# A nanobody against ribosomal protein uL11

The target was uL11, a protein of the large ribosomal subunit, from Akkermansia muciniphila. All structures and binding effects described here were computed, and none was measured.

Target sequence: MAKEITKIIKLQINAGAANPSPPVGPALGQAGVNIMAFCKEFNAATQKQAGDLLPTVITVYKDKSFSFITKQPPGSVLLKKAAGVASGSGEPNKKKVATLSKAKLMEVVNTKLPDLNTKDPERAARILAGQARQMGIEVEGM

Starting nanobody, 113 residues: DVQLVESGGGLVQPGGSLRLSCAASESIASWNNAAWYRQGPGEQRELVAVINSDGDTWYADSVKGRFTISRDNAKNMVYLLMSNLRPEDTAVYYCNRVYEEPWGQGTQVTVSS

The predicted pose of the binder on its target:
Amino acid sequence: MAKEITKIIKLQINAGAANPSPPVGPALGQAGVNIMAFCKEFNAATQKQAGDLLPTVITVYKDKSFSFITKQPPGSVLLKKAAGVASGSGEPNKKKVATLSKAKLMEVVNTKLPDLNTKDPERAARILAGQARQMGIEVEGM
Amino acid sequence: DVQLVESGGGLVQPGGSLRLSCAASESIASWNNAAWYRQGPGEQRELVAVINSDGDTWYADSVKGRFTISRDNAKNMVYLLMSNLRPEDTAVYYCNRVYEEPWGQGTQVTVSS
């Protein structure tokens, strides 16, 4: 049963670290949402992503209940992590940075797929592989 | 318009205790959130403690283990029991539903040896 939506709140929240301080408290408190309930649910759902700042869309319903989704970090961030690329260096731009297996590429695809304009994993793989190559990351078997 | 009256502040020695009270002009039974804030000299107002309608609580790290927030819906009161007070707890204390205008006048707490 769909509940009546009264407000959509969009925030950037550190995974595992939501608390009643701004910006979470004011946004949810003004909407009448139980702030501690949100923080507990968000932190439980995102604790394995600690260190990530997650775009979060919070749907508030007429009865002051809520639901939320998190969006994944940018594809470039996920690809660097999967390839094991450390933070940037002063190395010349003419060198490749890393190599990414197809298996690891598909892990990024599965993570990012909900945020992409395609529902086809094979097309998503091509999009992300192209992005990786633009960053100097070679994708094996592609 | 909700009117909030904070009371119970005063001058206390380090290590002492105070119980702050907040009287609301309306029933608080429907409040999903109630909170205490404080504002020290030259500082911005900071969140100290939150209690929700289910009785769950949250405390700022600076006061955790020393302060206890509670609410009495039958009396329309929100309380803050402050124990083991330190000079850095000196501030004007305010209650609120969470970041909603208007604010009350607050109650001054001064911790001084």

Numbering runs sequentially along each chain and follows no antibody scheme. The site on the target comprised a proline-rich loop (N19 to P22), a helical stretch (G25, P26, G29, Q30), a short loop (G32 to N34) and the next helix (I35, M36, A37, K40), with K64 on a nearby strand. Edits always refer to the binder, and each variant was made from the running best and compared with it.

## CDR2 and CDR1 along the site

S53T altered a CDR2 serine that only grazed the target's N34. The edit was predicted to be harmless but brought no gain, and the starting design remained the running best. Threonine grazed N34 too, so its extra methyl group apparently found little to do.

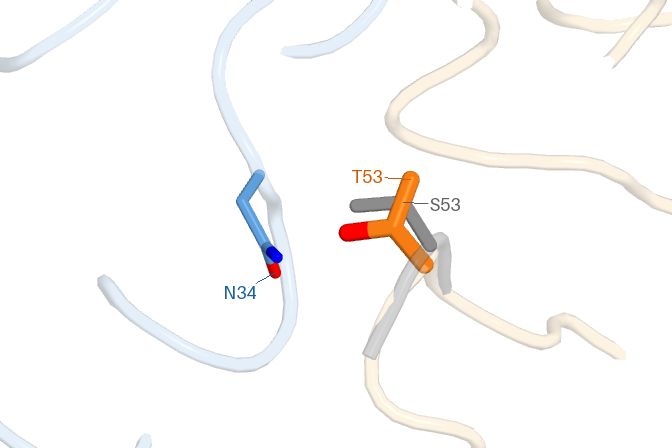
S53T beside the target's N34, with the old side chain in gray, the new one in orange and target residues in blue. Each close-up shows one of several predicted models, with close polar atoms joined by dashes; the description keeps to bonds found in a majority of the models.

D54Y/D56F/W58F changed three CDR2 residues. D54 had brushed the target's N34, D56 had formed a salt bridge with K40, and W58 had lain against N19, P20 and M36. By the score, this variant was far inferior. It had no reliable pose. Losing a charge pair while shrinking a broad ring could explain that, although the three effects could not be separated.

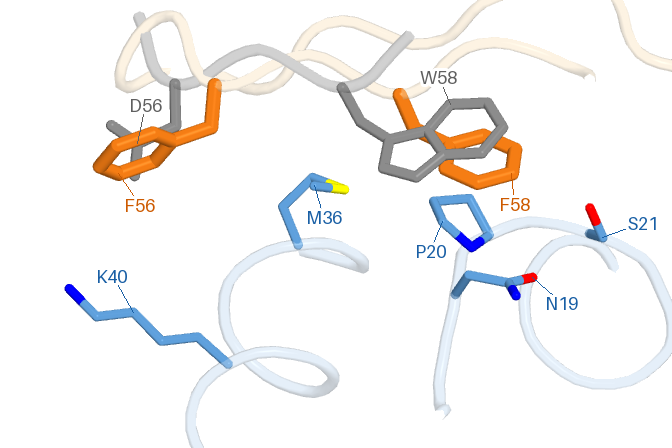
W58F and D56F with target residues N19, P20, S21, M36 and K40.

N33L replaced a CDR1 asparagine that hydrogen-bonded to the target backbone at V33 and I35 and rested against I35. The prediction was that it would be very harmful. The nanobody could no longer be placed with confidence. Leucine is close to asparagine in size but has no polar group, so it probably left those backbone groups without a partner.

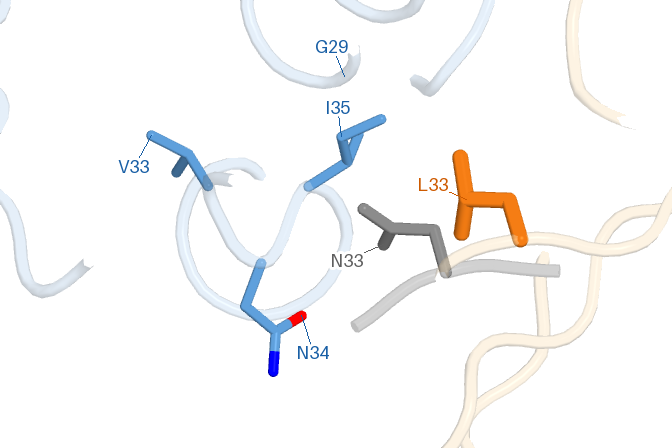
N33L with target residues G29, V33, N34 and I35.

W58I exchanged the tryptophan covering the target's N19, P20 and M36 for a branched aliphatic residue. This variant was greatly inferior by the score, and no dependable pose emerged. Proline and methionine both sit well against an aromatic face, and isoleucine was probably too small to span them.

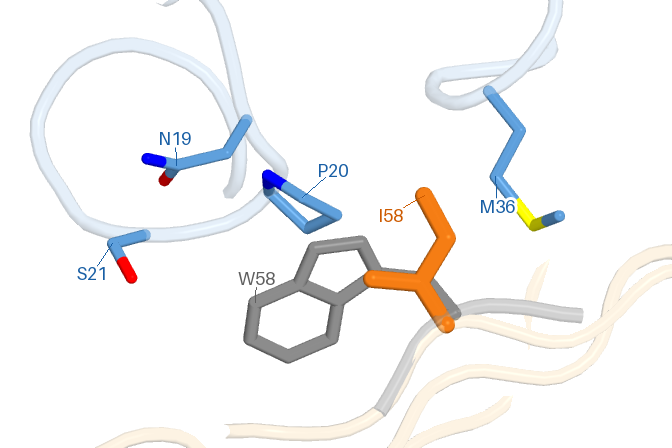
W58I with target residues N19, P20, S21 and M36.

D56S removed the carboxylate that paired with the target's K40. It was predicted to be harmful, though less severely than W58I. The pose again became uncertain. Serine is short and neutral, so the result suggested that polarity alone could not stand in for the salt bridge.

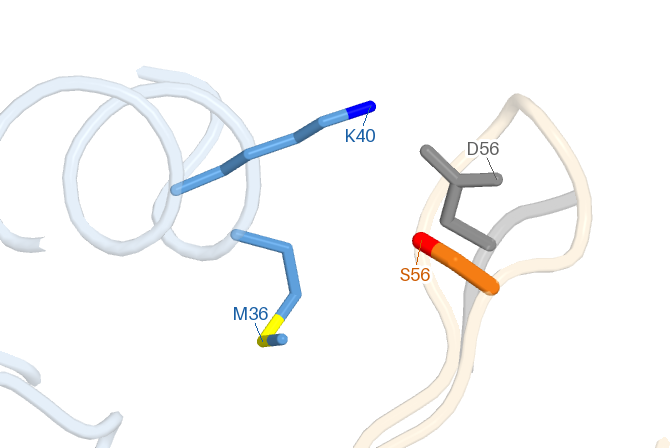
D56S with target residues M36 and K40.

## CDR3 and CDR2 around the target's prolines

Y99W enlarged the CDR3 ring that lay on the target's P22, G25 and P26. The score stayed about level, and the edit was not kept. Tryptophan retained only the packing on P26, which hinted that the other contacts mattered little or that the larger ring made up for them.

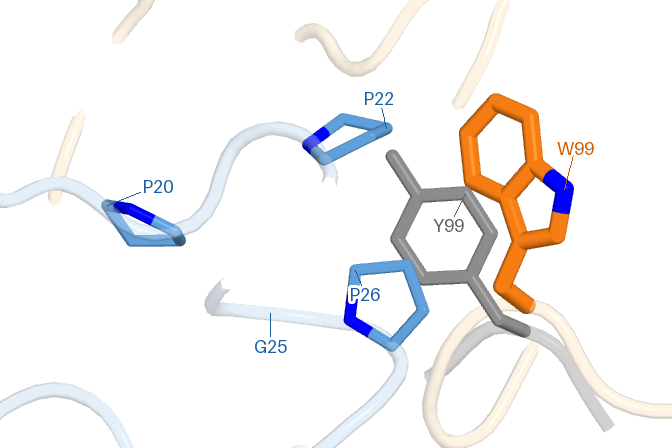
Y99W with target residues P20, P22, G25 and P26.

V50I added a carbon to a CDR2 valine in contact with the target's P20. This was predicted to be harmless, without displacing the running best. Isoleucine still met P20, while the binder's W58 lost its contact with N19. The position seemed to have room for a slightly larger hydrophobic group.

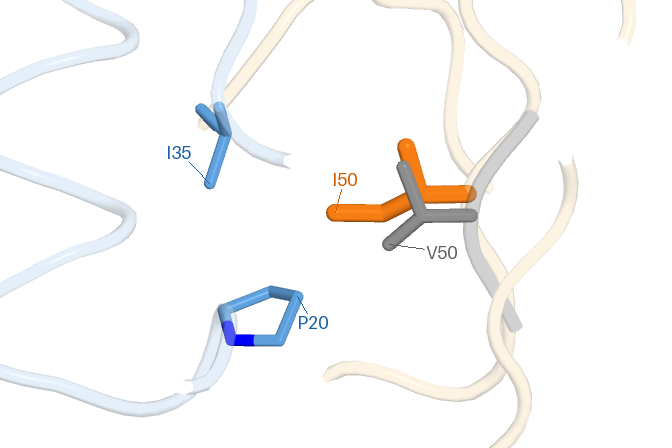
V50I with target residues P20 and I35.

Y99F took the hydroxyl off the tyrosine resting on the target's P22, G25 and P26. The variant was neither superior nor inferior by the score, so tyrosine stayed. Phenylalanine kept both proline contacts and lost G25. The hydroxyl evidently contributed little in this design.

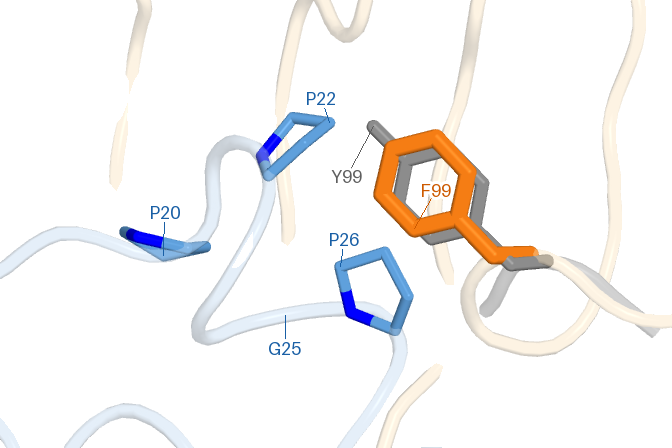
Y99F with target residues P20, P22, G25 and P26.

N52I/D56I/Y99I put isoleucine in place of three residues: N52, which hydrogen-bonded to the target's N34; D56, the partner of K40; and Y99, which covered P22, G25 and P26. Together the edits were predicted to be very harmful. No trustworthy pose remained. Removing the D56 charge had already been costly alone and likely contributed, but the share of each edit was unknown.

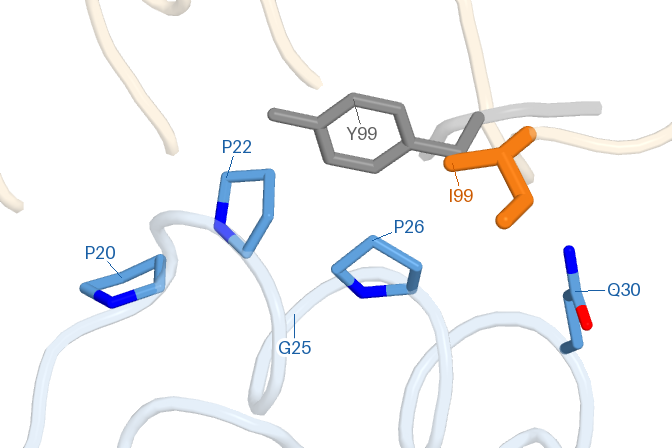
Y99I, laid onto the earlier design's pose, with target residues P20, P22, G25, P26 and Q30.

## CDR1 and CDR2 around the target's N34 and M36

T57V swapped a hydroxyl for a methyl group on a CDR2 residue that scarcely reached the target's M36. It was predicted to be harmless and was left behind. Valine made the same marginal contact, as might be expected of a similar shape at the edge of the interface.

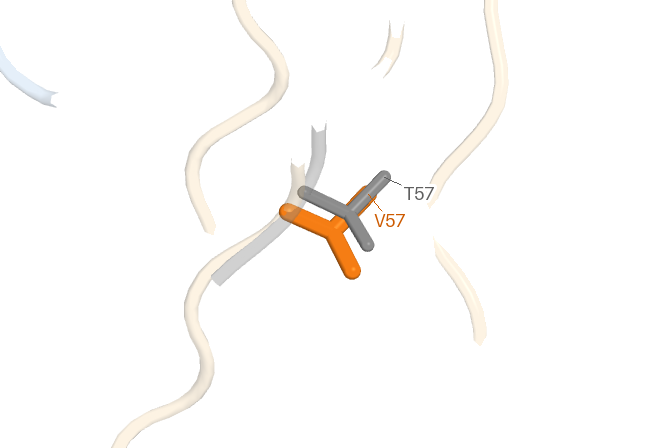
T57V, with no target residue close enough to be drawn.

N33Y placed an aromatic ring where asparagine had bonded to the target backbone at V33 and I35. The variant proved far inferior by the score and lacked a convincing pose. Taken with N33L, this suggested that the spot needed a compact amide, whose hydrogen-bonding geometry neither leucine nor tyrosine could reproduce.

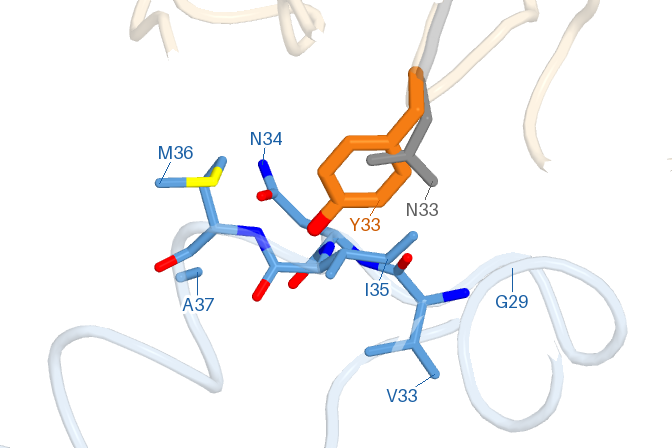
N33Y, laid onto the earlier design's pose, with target residues G29, V33, N34, I35, M36 and A37.

S53N lengthened the serine that lightly touched the target's N34. The score was essentially unchanged, and serine was retained. Asparagine did form a hydrogen bond to N34. A bond at the rim may gain little because water can satisfy the same groups.

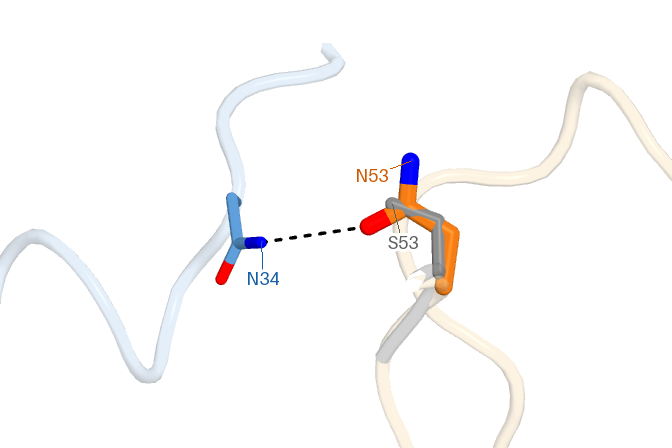
S53N beside the target's N34.

N32D introduced a negative charge at a CDR1 asparagine that hydrogen-bonded to the backbone of the target's G32 and leaned on N34. This edit was predicted to be highly harmful. The model gave no secure placement. The amide had probably donated its bond to a backbone carbonyl, something a charged aspartate cannot do.

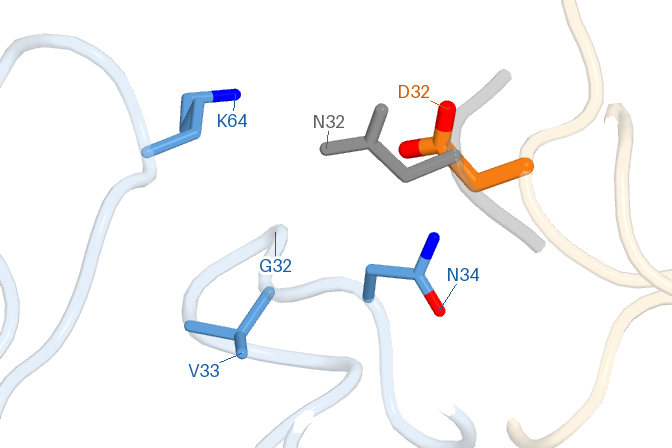
N32D with target residues G32, V33, N34 and K64.

N52D made the same chemical exchange in CDR2, where asparagine hydrogen-bonded to the target's N34. It was predicted to be helpful and became the running best. Aspartate kept the bond and also packed against N34 and M36. Unlike a backbone carbonyl, the N34 side chain can donate a hydrogen bond, so a carboxylate was plausibly the better acceptor here.

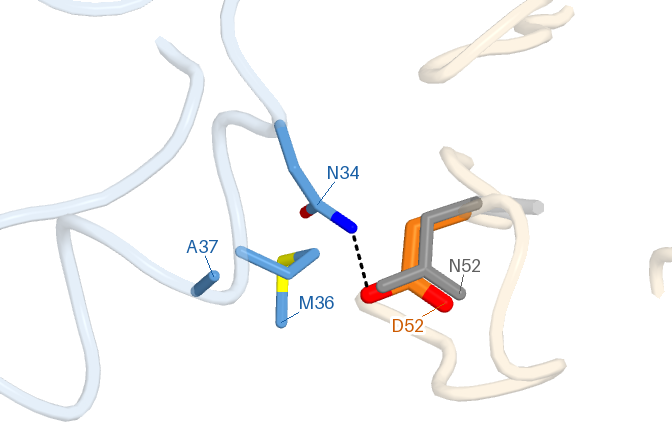
N52D with target residues N34, M36 and A37.

## CDR3 at the target's G29 and Q30, with CDR1 and CDR2

E100N, made on the N52D design, replaced a CDR3 glutamate that just brushed the target's Q30. Superior by the score, this variant took over as the running best. N100 hydrogen-bonded to the backbone of G29, while the binder's Y99 traded a bond from its own backbone to Q30 for packing on that residue. The likely benefit was an amide able to donate to a carbonyl, as glutamate could not.

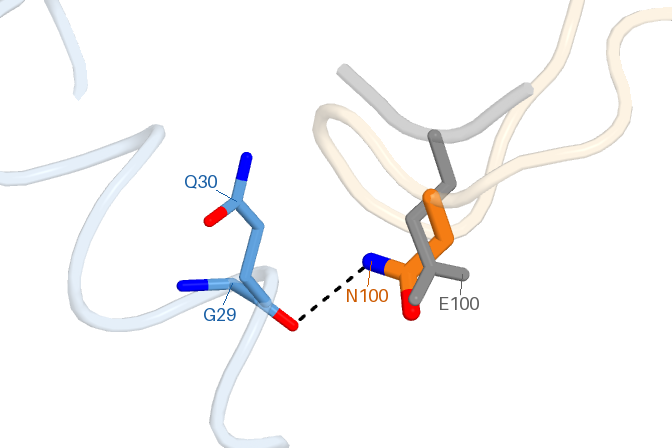
E100N with target residues G29 and Q30.

V50L/D54K/V98G came next. V50 had contacted the target's P20, D54 had grazed N34, and V98 had packed against G25, G29 and I35. The combination was predicted to be helpful, and all three edits were carried forward. L50 now lay against M36, K54 had no stable target contact, and G98 only skimmed G29 and Q30. The binder's Y99 left Q30, gained packing on G25 and I35, and hydrogen-bonded to the backbone of P20. Removing the valine side chain may have let the tyrosine settle into its space, but no single edit could be credited.

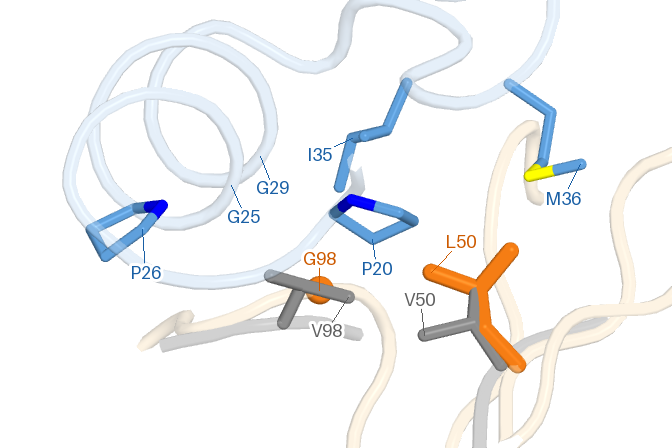
V98G and V50L with target residues P20, G25, P26, G29, I35 and M36.

N32D/L50V/N100T altered one residue in each CDR. N32 and N100 had bonded to the target backbone at G32 and G29, respectively, and L50 had packed against M36. The result was far inferior by the score and was dropped. D32 still touched N34, but both backbone bonds were gone. V50 barely reached P20 and M36, and T100 barely reached G29 and Q30. The binder's Y99 also lost its P20 bond and I35 contact. N32D alone had been very costly earlier, so this outcome said little about the other two edits.

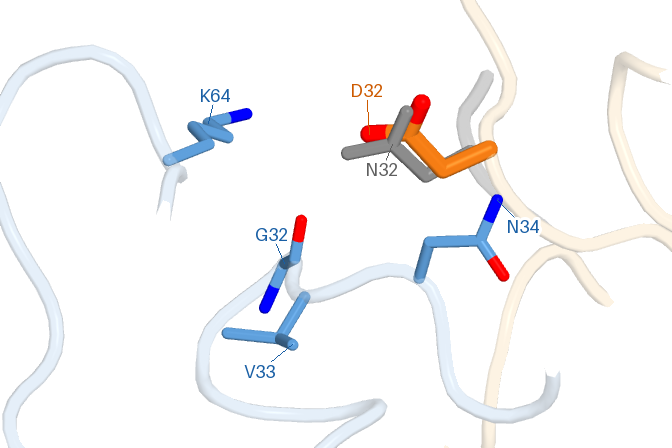
N32D with target residues G32, V33, N34 and K64.

Y99K put a flexible, charged side chain in place of the tyrosine that bonded to the target's P20 backbone and packed on G25, P26 and I35. It was predicted to be harmless, with no advantage, so the running best stood. Lysine packed on Q30 instead. The binder's N100 gave up its G29 bond, packed on Q30 and bonded to it through its own backbone. These new contacts may have offset the losses, though the contacts alone did not clearly explain such tolerance.

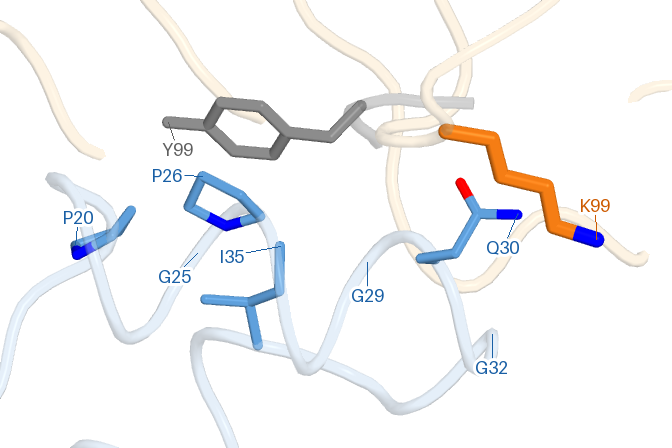
Y99K with target residues P20, G25, P26, G29, Q30, G32 and I35.

## The whole interface

The overall best design carried V50L/N52D/D54K/V98G/E100N. It was far superior to the start by the score, and its interface was predicted with confidence.

Final sequence: DVQLVESGGGLVQPGGSLRLSCAASESIASWNNAAWYRQGPGEQRELVALIDSKGDTWYADSVKGRFTISRDNAKNMVYLLMSNLRPEDTAVYYCNRGYNEPWGQGTQVTVSS

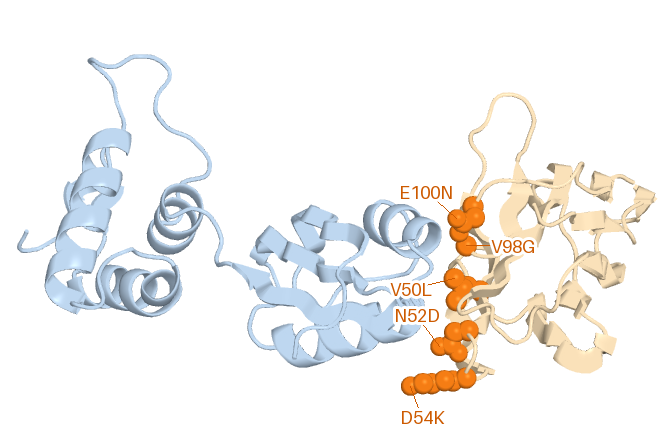
The final complex, with the target in pale blue, the binder in pale orange and side chains that differ from the start as orange spheres.

The predictions favored small amides facing the target's exposed backbone: binder N32 at G32, N33 at V33 and I35, and N100 at G29. They favored aspartates facing side-chain donors, with binder D52 at N34 and D56 at K40. Binder W58 supplied a broad aromatic face over the target's P20 and M36, flanked by L50 and the framework residue L47, which packed on P20 and was never varied.

Binder position 99 was more permissive than its contacts suggested, accepting tryptophan, phenylalanine or lysine in the designs where each was tried. Positions 53 and 57 tolerated conservative edits without gain, and L50, K54 and G98 were supported only as a group. The predictions argued against aspartate at 32, hydrophobic or bulky residues at 33, loss of the charge at 56, and a smaller aliphatic side chain at 58.